The target is a DUF1492 domain-containing protein.

Target sequence: METVKEENEKKKEYLKQYGKALRQEKRIEEELERLKLDRMLPGALAADGLPKSSNLSDLSDYAAEVDEQERKLVEQRKKRVRIRTEIRERIEQMEDETEKDILTYHYIDLMRWKEICARTGYCWQYVHKKHSDALKKFKYAIECDTQPVI

Starting minibinder sequence: QPALLAILRAMRRLLRYLIKRYPDSDVSQILSFILDDVDDLIEEGGEVTEEDVEDIFQELKKIRKDNGLPPKNIDNYDDLIDMADYAESLQ

Predicted structure:
């Protein structure tokens, strides 16, 4: 049987999935931009301006890599949207409005604790107390689709 | 930011010591909240900023001062590291 602390850590891992998915999406976007920029540099052509046979193979490899990254990006965007929707729905099932607000600010809006305090006017201790109480009440893990596929 | 992660790990060692030393109190609950935040930042790794660490450090200093926790002031990160090392040597 899990302790309350162990259960709350699993709930935090579930709630952190949106922030992680968003960061992964940004990493894919950056890699795709880097890949396209590297191929647009003036040195990509042979000295005579014509493609070499090795350059044709390199262009085919480049096109395949760009296509792979674009597919990853599409799938990651779908995943990010699905994760956000599922987490929001779980938060909205809670009864206490302050607890719902705290979870939304931190795990959906991705606000730091200091920013949440500034936004709400709540002191640091109160925000953390409400967060702890929210985790105890939060439910996520009964259905197959409450664990987004990564 | 290896230096920031080293500071966070020192905070974690000191917080674990303090929680053991002062169990079953309102202070230990607040220290546990700070520890949870420290653990979360260590998990984030390379995205940790100096402001993140400073914010937690200021909360740690405040709780120690407000509750008269022993015995030496922690005014900077070197004091923190020294206190964390001392706490470790006692265990």
């Amino acid at each position: 049987m899990e302790t309350v602390k162990e259960e709350n850590e699993k709930k935090k891992e579930y709630l952190k999935q949106y922030g992680k998915a968003l960061r992964q999406e940004k990493r894919i976007e950056e890699e795709l931009e880097r890949l396209k920029l590297d191929r647009m540099l003036p040195g990509a052509l042979a000295a005579d301006g014509l493609p070499k046979s090795s350059n044709l193979s390199d262009l085919s490899d480049y096109a395949a890599e760009v296509d792979e990254q674009e597919r990853k990006l599409v799938e990651q965007r779908k995943k990010r949207v699905r994760i956000r929707t599922e987490i929001r729905e779980r938060i909205e099932q809670m009864e206490d409005e302050t607890e719902k607000d705290i979870l939304t600010y931190h795990y959906i809006d991705l606000m730091r604790w200091k920013e949440i305090c500034a936004r709400t006017g709540y002191c640091w201790q109160y925000v953390h107390k409400k967060h702890s109480d929210a985790l105890k009440k939060f439910k996520y893990a009964i259905e197959c689709d409450t664990q987004p596929v990564i | 930011q290896p230096a920031l992660l080293a500071i966070l790990r020192a905070m974690r060692r000191l917080l674990r010591y303090l929680i053991k030393r002062y169990p079953d109190s309102d202070v230990s609950q607040i220290l546990s909240f700070i520890l949870d935040d420290v653990d979360d930042l260590i998990e984030e790794g390379g995205e940790v900023t100096e402001e993140d660490v400073e914010d937690i450090f200021q909360e740690l200093k405040k709780i120690r001062k407000d509750n008269g926790l022993p015995p030496k002031n922690i005014d900077n990160y070197d004091d923190l590291i020294d206190m964390a090392d001392y706490a470790e040597s006692l265990q």

All structures and binding effects described here are computed rather than measured.

## Trial 1: Q29E and I34L

Both substitutions lie in binder helix 2, where Q29 grazes target K129 and I34 rests against target W124. On this prediction, they would make binding stronger, and the pair becomes the baseline. Binder E29 forms a salt bridge with target K129, while binder L34 and now I63 contact target W124. Charge pairing, better hydrophobic packing or both may be responsible.

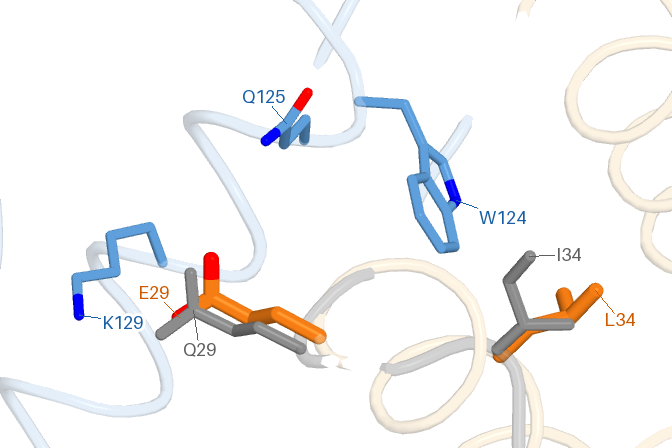
Q29E and I34L, with old side chains in gray, new ones in orange and target W124, Q125 and K129 in blue. Throughout, dashed lines are the polar contacts of just the one model drawn; the text goes by what most predictions agree on, which may be fewer bonds.

## Trial 2: E29D and E51A

Binder E29 pairs with target K129, and E51 in binder helix 3 touches target R112. Where E29D and E51A are made, predicted affinity falls steeply, so the baseline stands. The binder shifts, its D29 pairs with target K5 instead, and its A51 has no steady partner. The shorter aspartate may be unable to hold the original bridge.

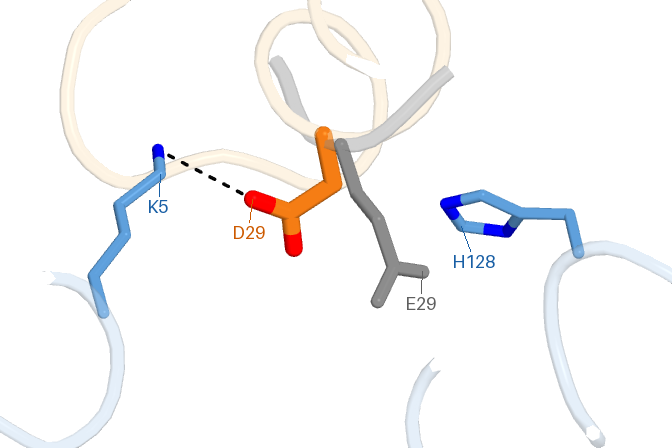
E29D with target K5 and H128, the old binder overlaid on the new pose.

## Trial 3: I30L and D40K

In helix 2, binder I30 contacts target Q125, and binder D40 bridges target K12 and K16, near target E9. For I30L with D40K, the predicted outcome is a large loss of affinity, and the pair is dropped. In a shifted pose, binder L30 meets target H128 and binder K40 meets target R112. Placing a positive charge beside two lysines is the likely cause.

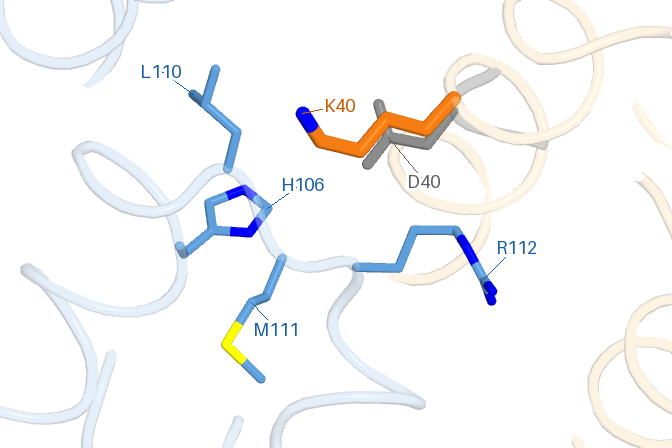
D40K with target H106, L110, M111 and R112, the old binder overlaid on the new pose.

## Trial 4: I30V and D40Y

These substitutions shorten the side chain facing target Q125 and remove the acid facing target K12 and K16. Predicted affinity is severely compromised, and neither is kept. The binder docks differently, with its V30 on target W124 and H128. Its Y40 touches target R112 and hydrogen-bonds to the backbone of target L110, which apparently cannot make up for the original salt bridges.

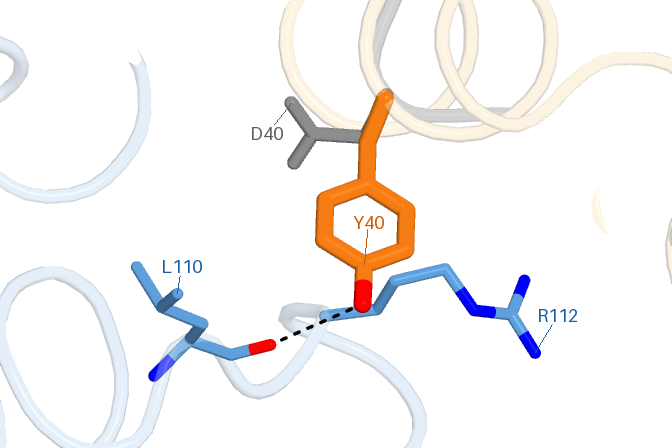
D40Y with target L110 and R112, the old binder overlaid on the new pose.

## Trial 5: D52W and E59L

In helix 3, binder D52 forms a salt bridge with target R112, and binder E59 lies against target W124. On this prediction, D52W and E59L would make binding far weaker, leaving the baseline unchanged. The variant cannot be placed reliably on the target, so no contacts explain the loss.

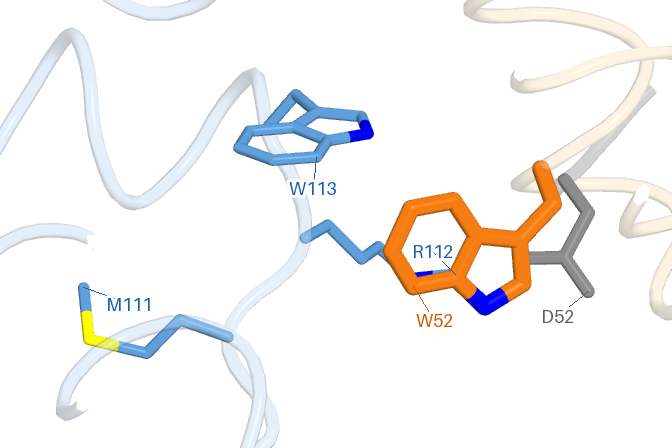
D52W with target M111, R112 and W113, the variant overlaid on the earlier pose.

## Trial 6: D37N and A84G

Binder D37 in helix 2 hydrogen-bonds to target W113 and H128, while binder A84 in helix 4 has no steady target contact. Where D37N and A84G are made, predicted affinity drops sharply, and both are discarded. No reliable binding geometry emerges. A neutral amide may accept these hydrogen bonds less well, and glycine may destabilize its helix.

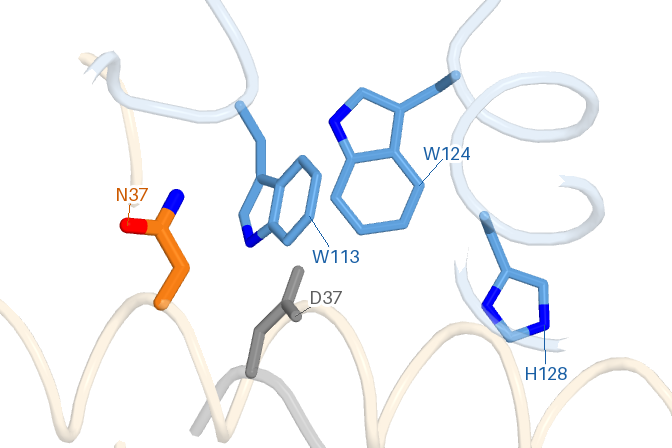
D37N with target W113, W124 and H128.

## Trial 7: I30R and E51Q

Binder I30 and E51 touch target Q125 and R112, respectively. For I30R with E51Q, the predicted outcome is a loss of affinity, and the baseline holds. Binder R30 still meets target Q125, but binder Q51 disengages and binder D40 loses target K12. Arginine may suit this packing site less well than an aliphatic residue, although its effect is not isolated.

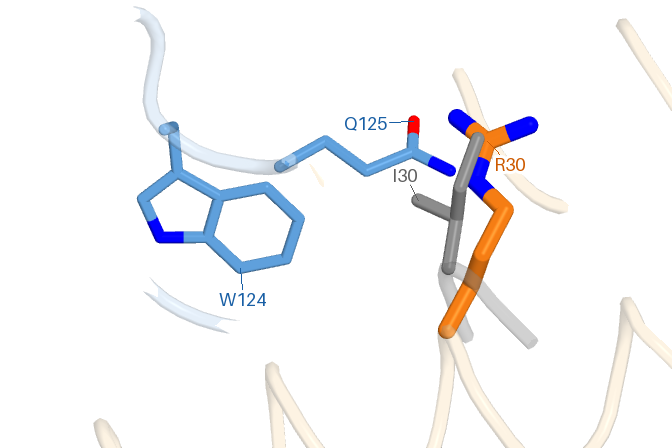
I30R with target W124 and Q125.

## Trial 8: F33Y and E44S

In helix 2, binder F33 nestles against target W124, H128 and K129, while binder E44 has no steady partner. Predicted affinity with F33Y and E44S is heavily compromised, and the pair is set aside. Binder Y33 keeps target W124 and H128 but loses K129, and binder S44 only brushes target R112. The site may accommodate the added ring hydroxyl poorly.

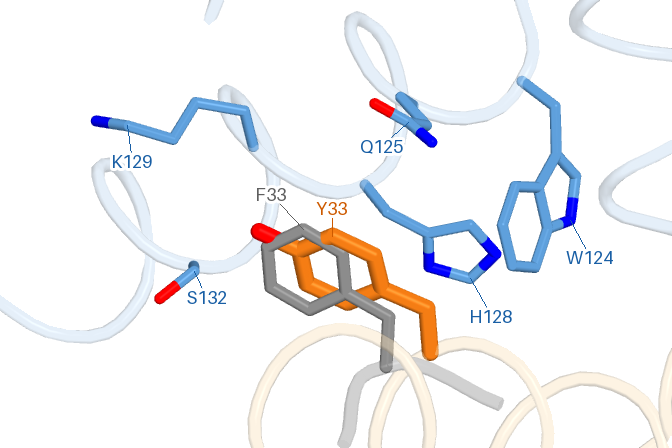
F33Y with target W124, Q125, H128, K129 and S132.

## Trial 9: F33Q and D55W

These substitutions replace the same ring and a helix 3 acid paired with target R112. On this prediction, they would make binding much weaker, so neither carries forward. The pose shifts, with binder Q33 on target W124 and H128 and binder W55 on target W113, K114, C117 and W124. Losing the phenyl ring and several salt bridges probably outweighs the broad tryptophan contact.

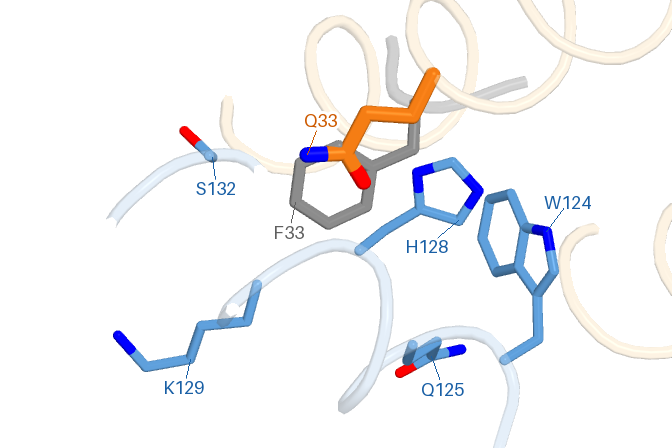
F33Q with target W124, Q125, H128, K129 and S132.

## Trial 10: D37N and E59L

Binder D37 hydrogen-bonds to target W113 and H128, and binder E59 contacts target W124. Where D37N and E59L are made, modelled affinity falls far below the baseline, which is retained. The binder shifts, its L59 staying on target W124 while its N37 touches target W113 with neither hydrogen bond. Those missing bonds plausibly contribute.

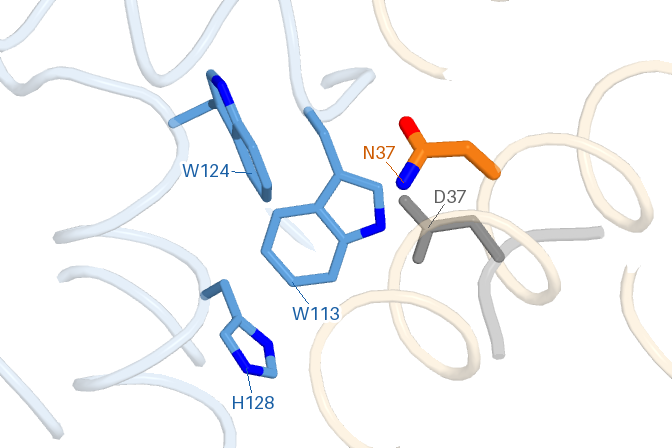
D37N with target W113, W124 and H128.

## Trial 11: E44M and E51Q

Binder E44 lacks a steady contact, whereas binder E51 touches target R112. For E44M with E51Q, the predicted outcome is reduced affinity, and both are dropped. Binder M44 now lies against target R112, and binder Q51 loses contact. Removing two acids may weaken attraction to this basic surface.

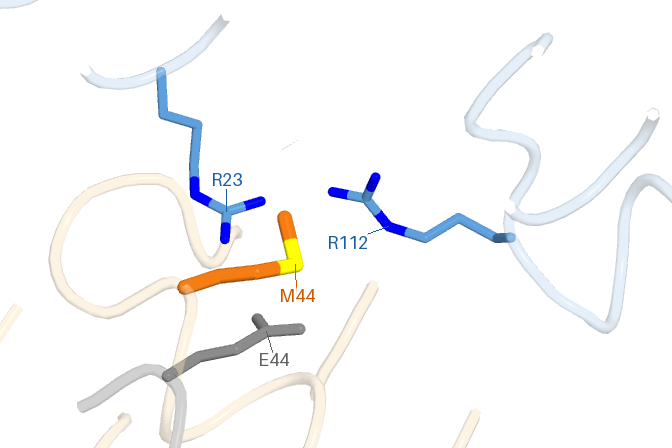
E44M with target R23 and R112.

## Trial 12: F33E and E47D

Binder F33 contacts target W124, H128 and K129, while binder loop residue E47 touches target R23 and bridges target R27. Predicted affinity with F33E and E47D is greatly compromised, and the baseline remains. In a shifted pose, binder E33 hydrogen-bonds to target H128 and H131, and binder D47 pairs with target K26. These polar contacts seem a poor exchange for aromatic packing.

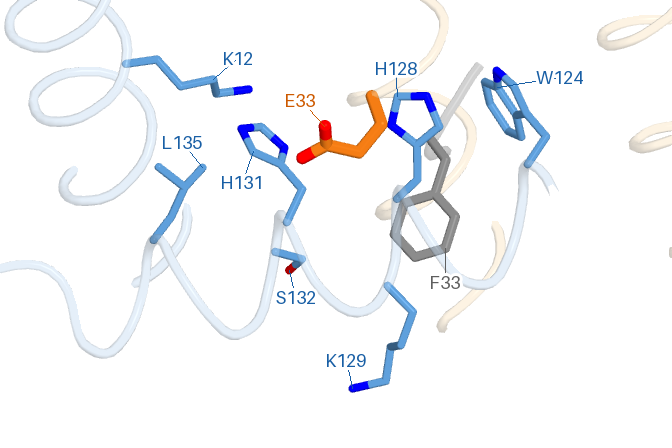
F33E with target residues including W124, H128, K129 and H131.

## Trial 13: I30L and E51A

Binder I30 rests on target Q125, and binder E51 on target R112. On this prediction, I30L and E51A would make binding stronger, and both enter the baseline. Binder L30 keeps target Q125 and binder A51 has no steady partner, so the contacts do not explain the gain. The result suggests that the losses in trials 2 and 3 stem mainly from E29D and D40K.

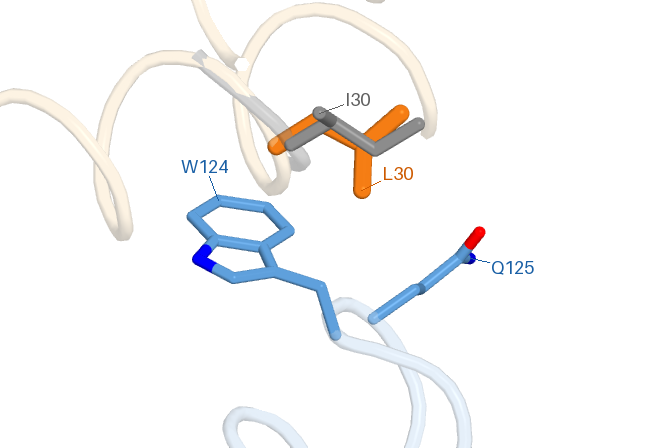
I30L with target W124 and Q125.

## Trial 14: E47D and K62D

Binder E47 touches target R23, while K62 in binder helix 3 makes no steady target contact. Where E47D and K62D are made, predicted affinity is roughly preserved, and the baseline is kept. Binder D47 gains salt bridges to target R23 and R27, and binder D62 stays unengaged. Such bridges may add little if they are exposed to water.

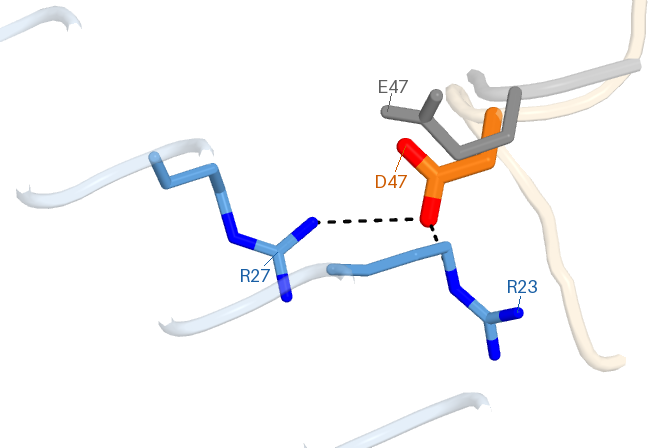
E47D with target R23 and R27.

## Trial 15: E59F and K62D

Binder E59 lies against target W124, and binder K62 has no steady partner. For E59F with K62D, the predicted outcome is a large loss of affinity, and neither is adopted. Binder F59 still meets target W124, but binder F33 and D37 lose their packing against target K129 and H128, respectively. Since K62D appears tolerated in trial 14, the bulky ring is the likelier cause.

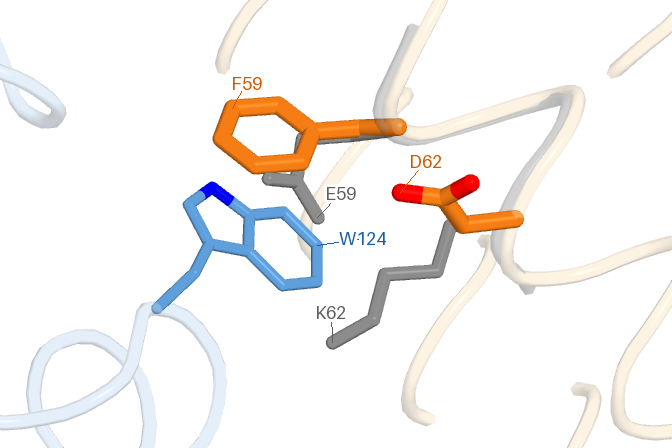
E59F and K62D with target W124.

## Trial 16: E47D and E59F

Binder E47 and E59 contact target R23 and W124, respectively. Computed affinity with E47D and E59F is severely compromised, and the baseline stands. Binder D47 makes a backbone hydrogen bond with target R112, binder F59 stays on target W124, and binder D37 again loses its packing against target H128. Together, trials 14 to 16 point to E59F, which may disturb the seating of helix 2.

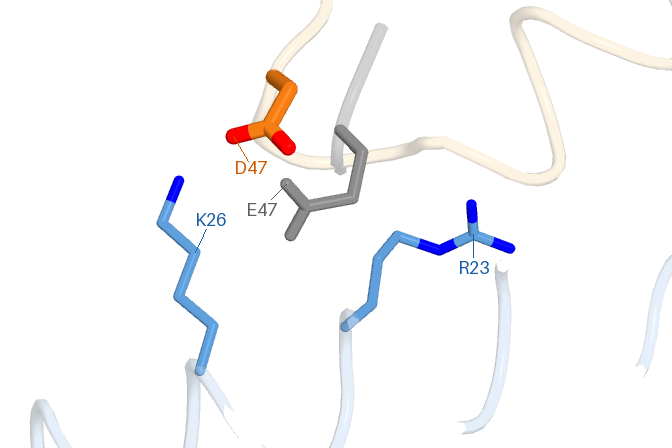
E47D with target R23 and K26.

## Trial 17: S32E and D37N

In helix 2, binder S32 has no steady target contact, while binder D37 hydrogen-bonds to target W113 and H128. On this prediction, S32E and D37N would make binding far weaker, and both are discarded. Binder E32 remains unengaged, binder N37 keeps target W113 but loses H128, and the salt bridges to target K12 and K129 disappear. Every pair containing D37N fares much worse, suggesting that the carboxylate matters, although it is never changed alone.

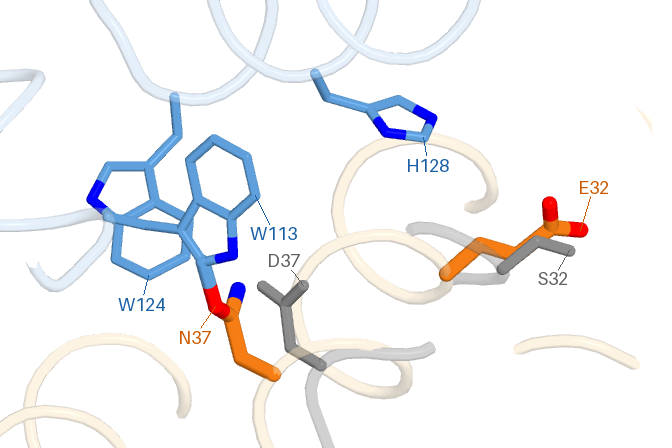
S32E and D37N with target W113, W124 and H128.

## Final design

The best design carries Q29E, I30L, I34L and E51A, and is predicted to bind far better than the starting minibinder, with a confidently modelled interface.

Final sequence: QPALLAILRAMRRLLRYLIKRYPDSDVSELLSFLLDDVDDLIEEGGEVTEADVEDIFQELKKIRKDNGLPPKNIDNYDDLIDMADYAESLQ

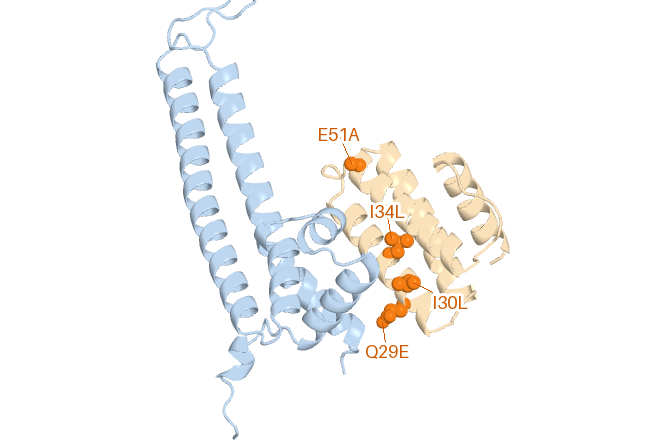
The final complex, with the target in pale blue, the binder in pale orange and side chains that differ from the start as orange spheres.

## What the predictions favor

The predictions favor a compact packing core around target W124 and H128, bordered by acids facing the target's lysines and arginines. Because every trial changes two residues, preferences at single positions are inferences.

In the core, the favored binder has phenylalanine at 33, leucines at 30 and 34 against target Q125 and W124, and aspartate at 37 to hydrogen-bond with target W113 and H128. Binder E59 and I63 complete the packing around target W124.

At the edges, binder E29 pairs with target K129, and binder D40 with target K12 and K16. Binder E43 reaches target K16 and K20, binder E44 and D52 share target R112, and binder D55 meets target K114. Binder position 51 accepts alanine, and positions 47 and 62 appear to tolerate aspartate.

The predictions disfavor shortening the binder's acid at 29, neutralizing 37, placing lysine or tyrosine at 40, adding polarity at 33, or putting phenylalanine, and possibly leucine, at 59. They also disfavor new contacts that come at the cost of the original pose, since every variant that moves the binder is predicted to bind far more weakly.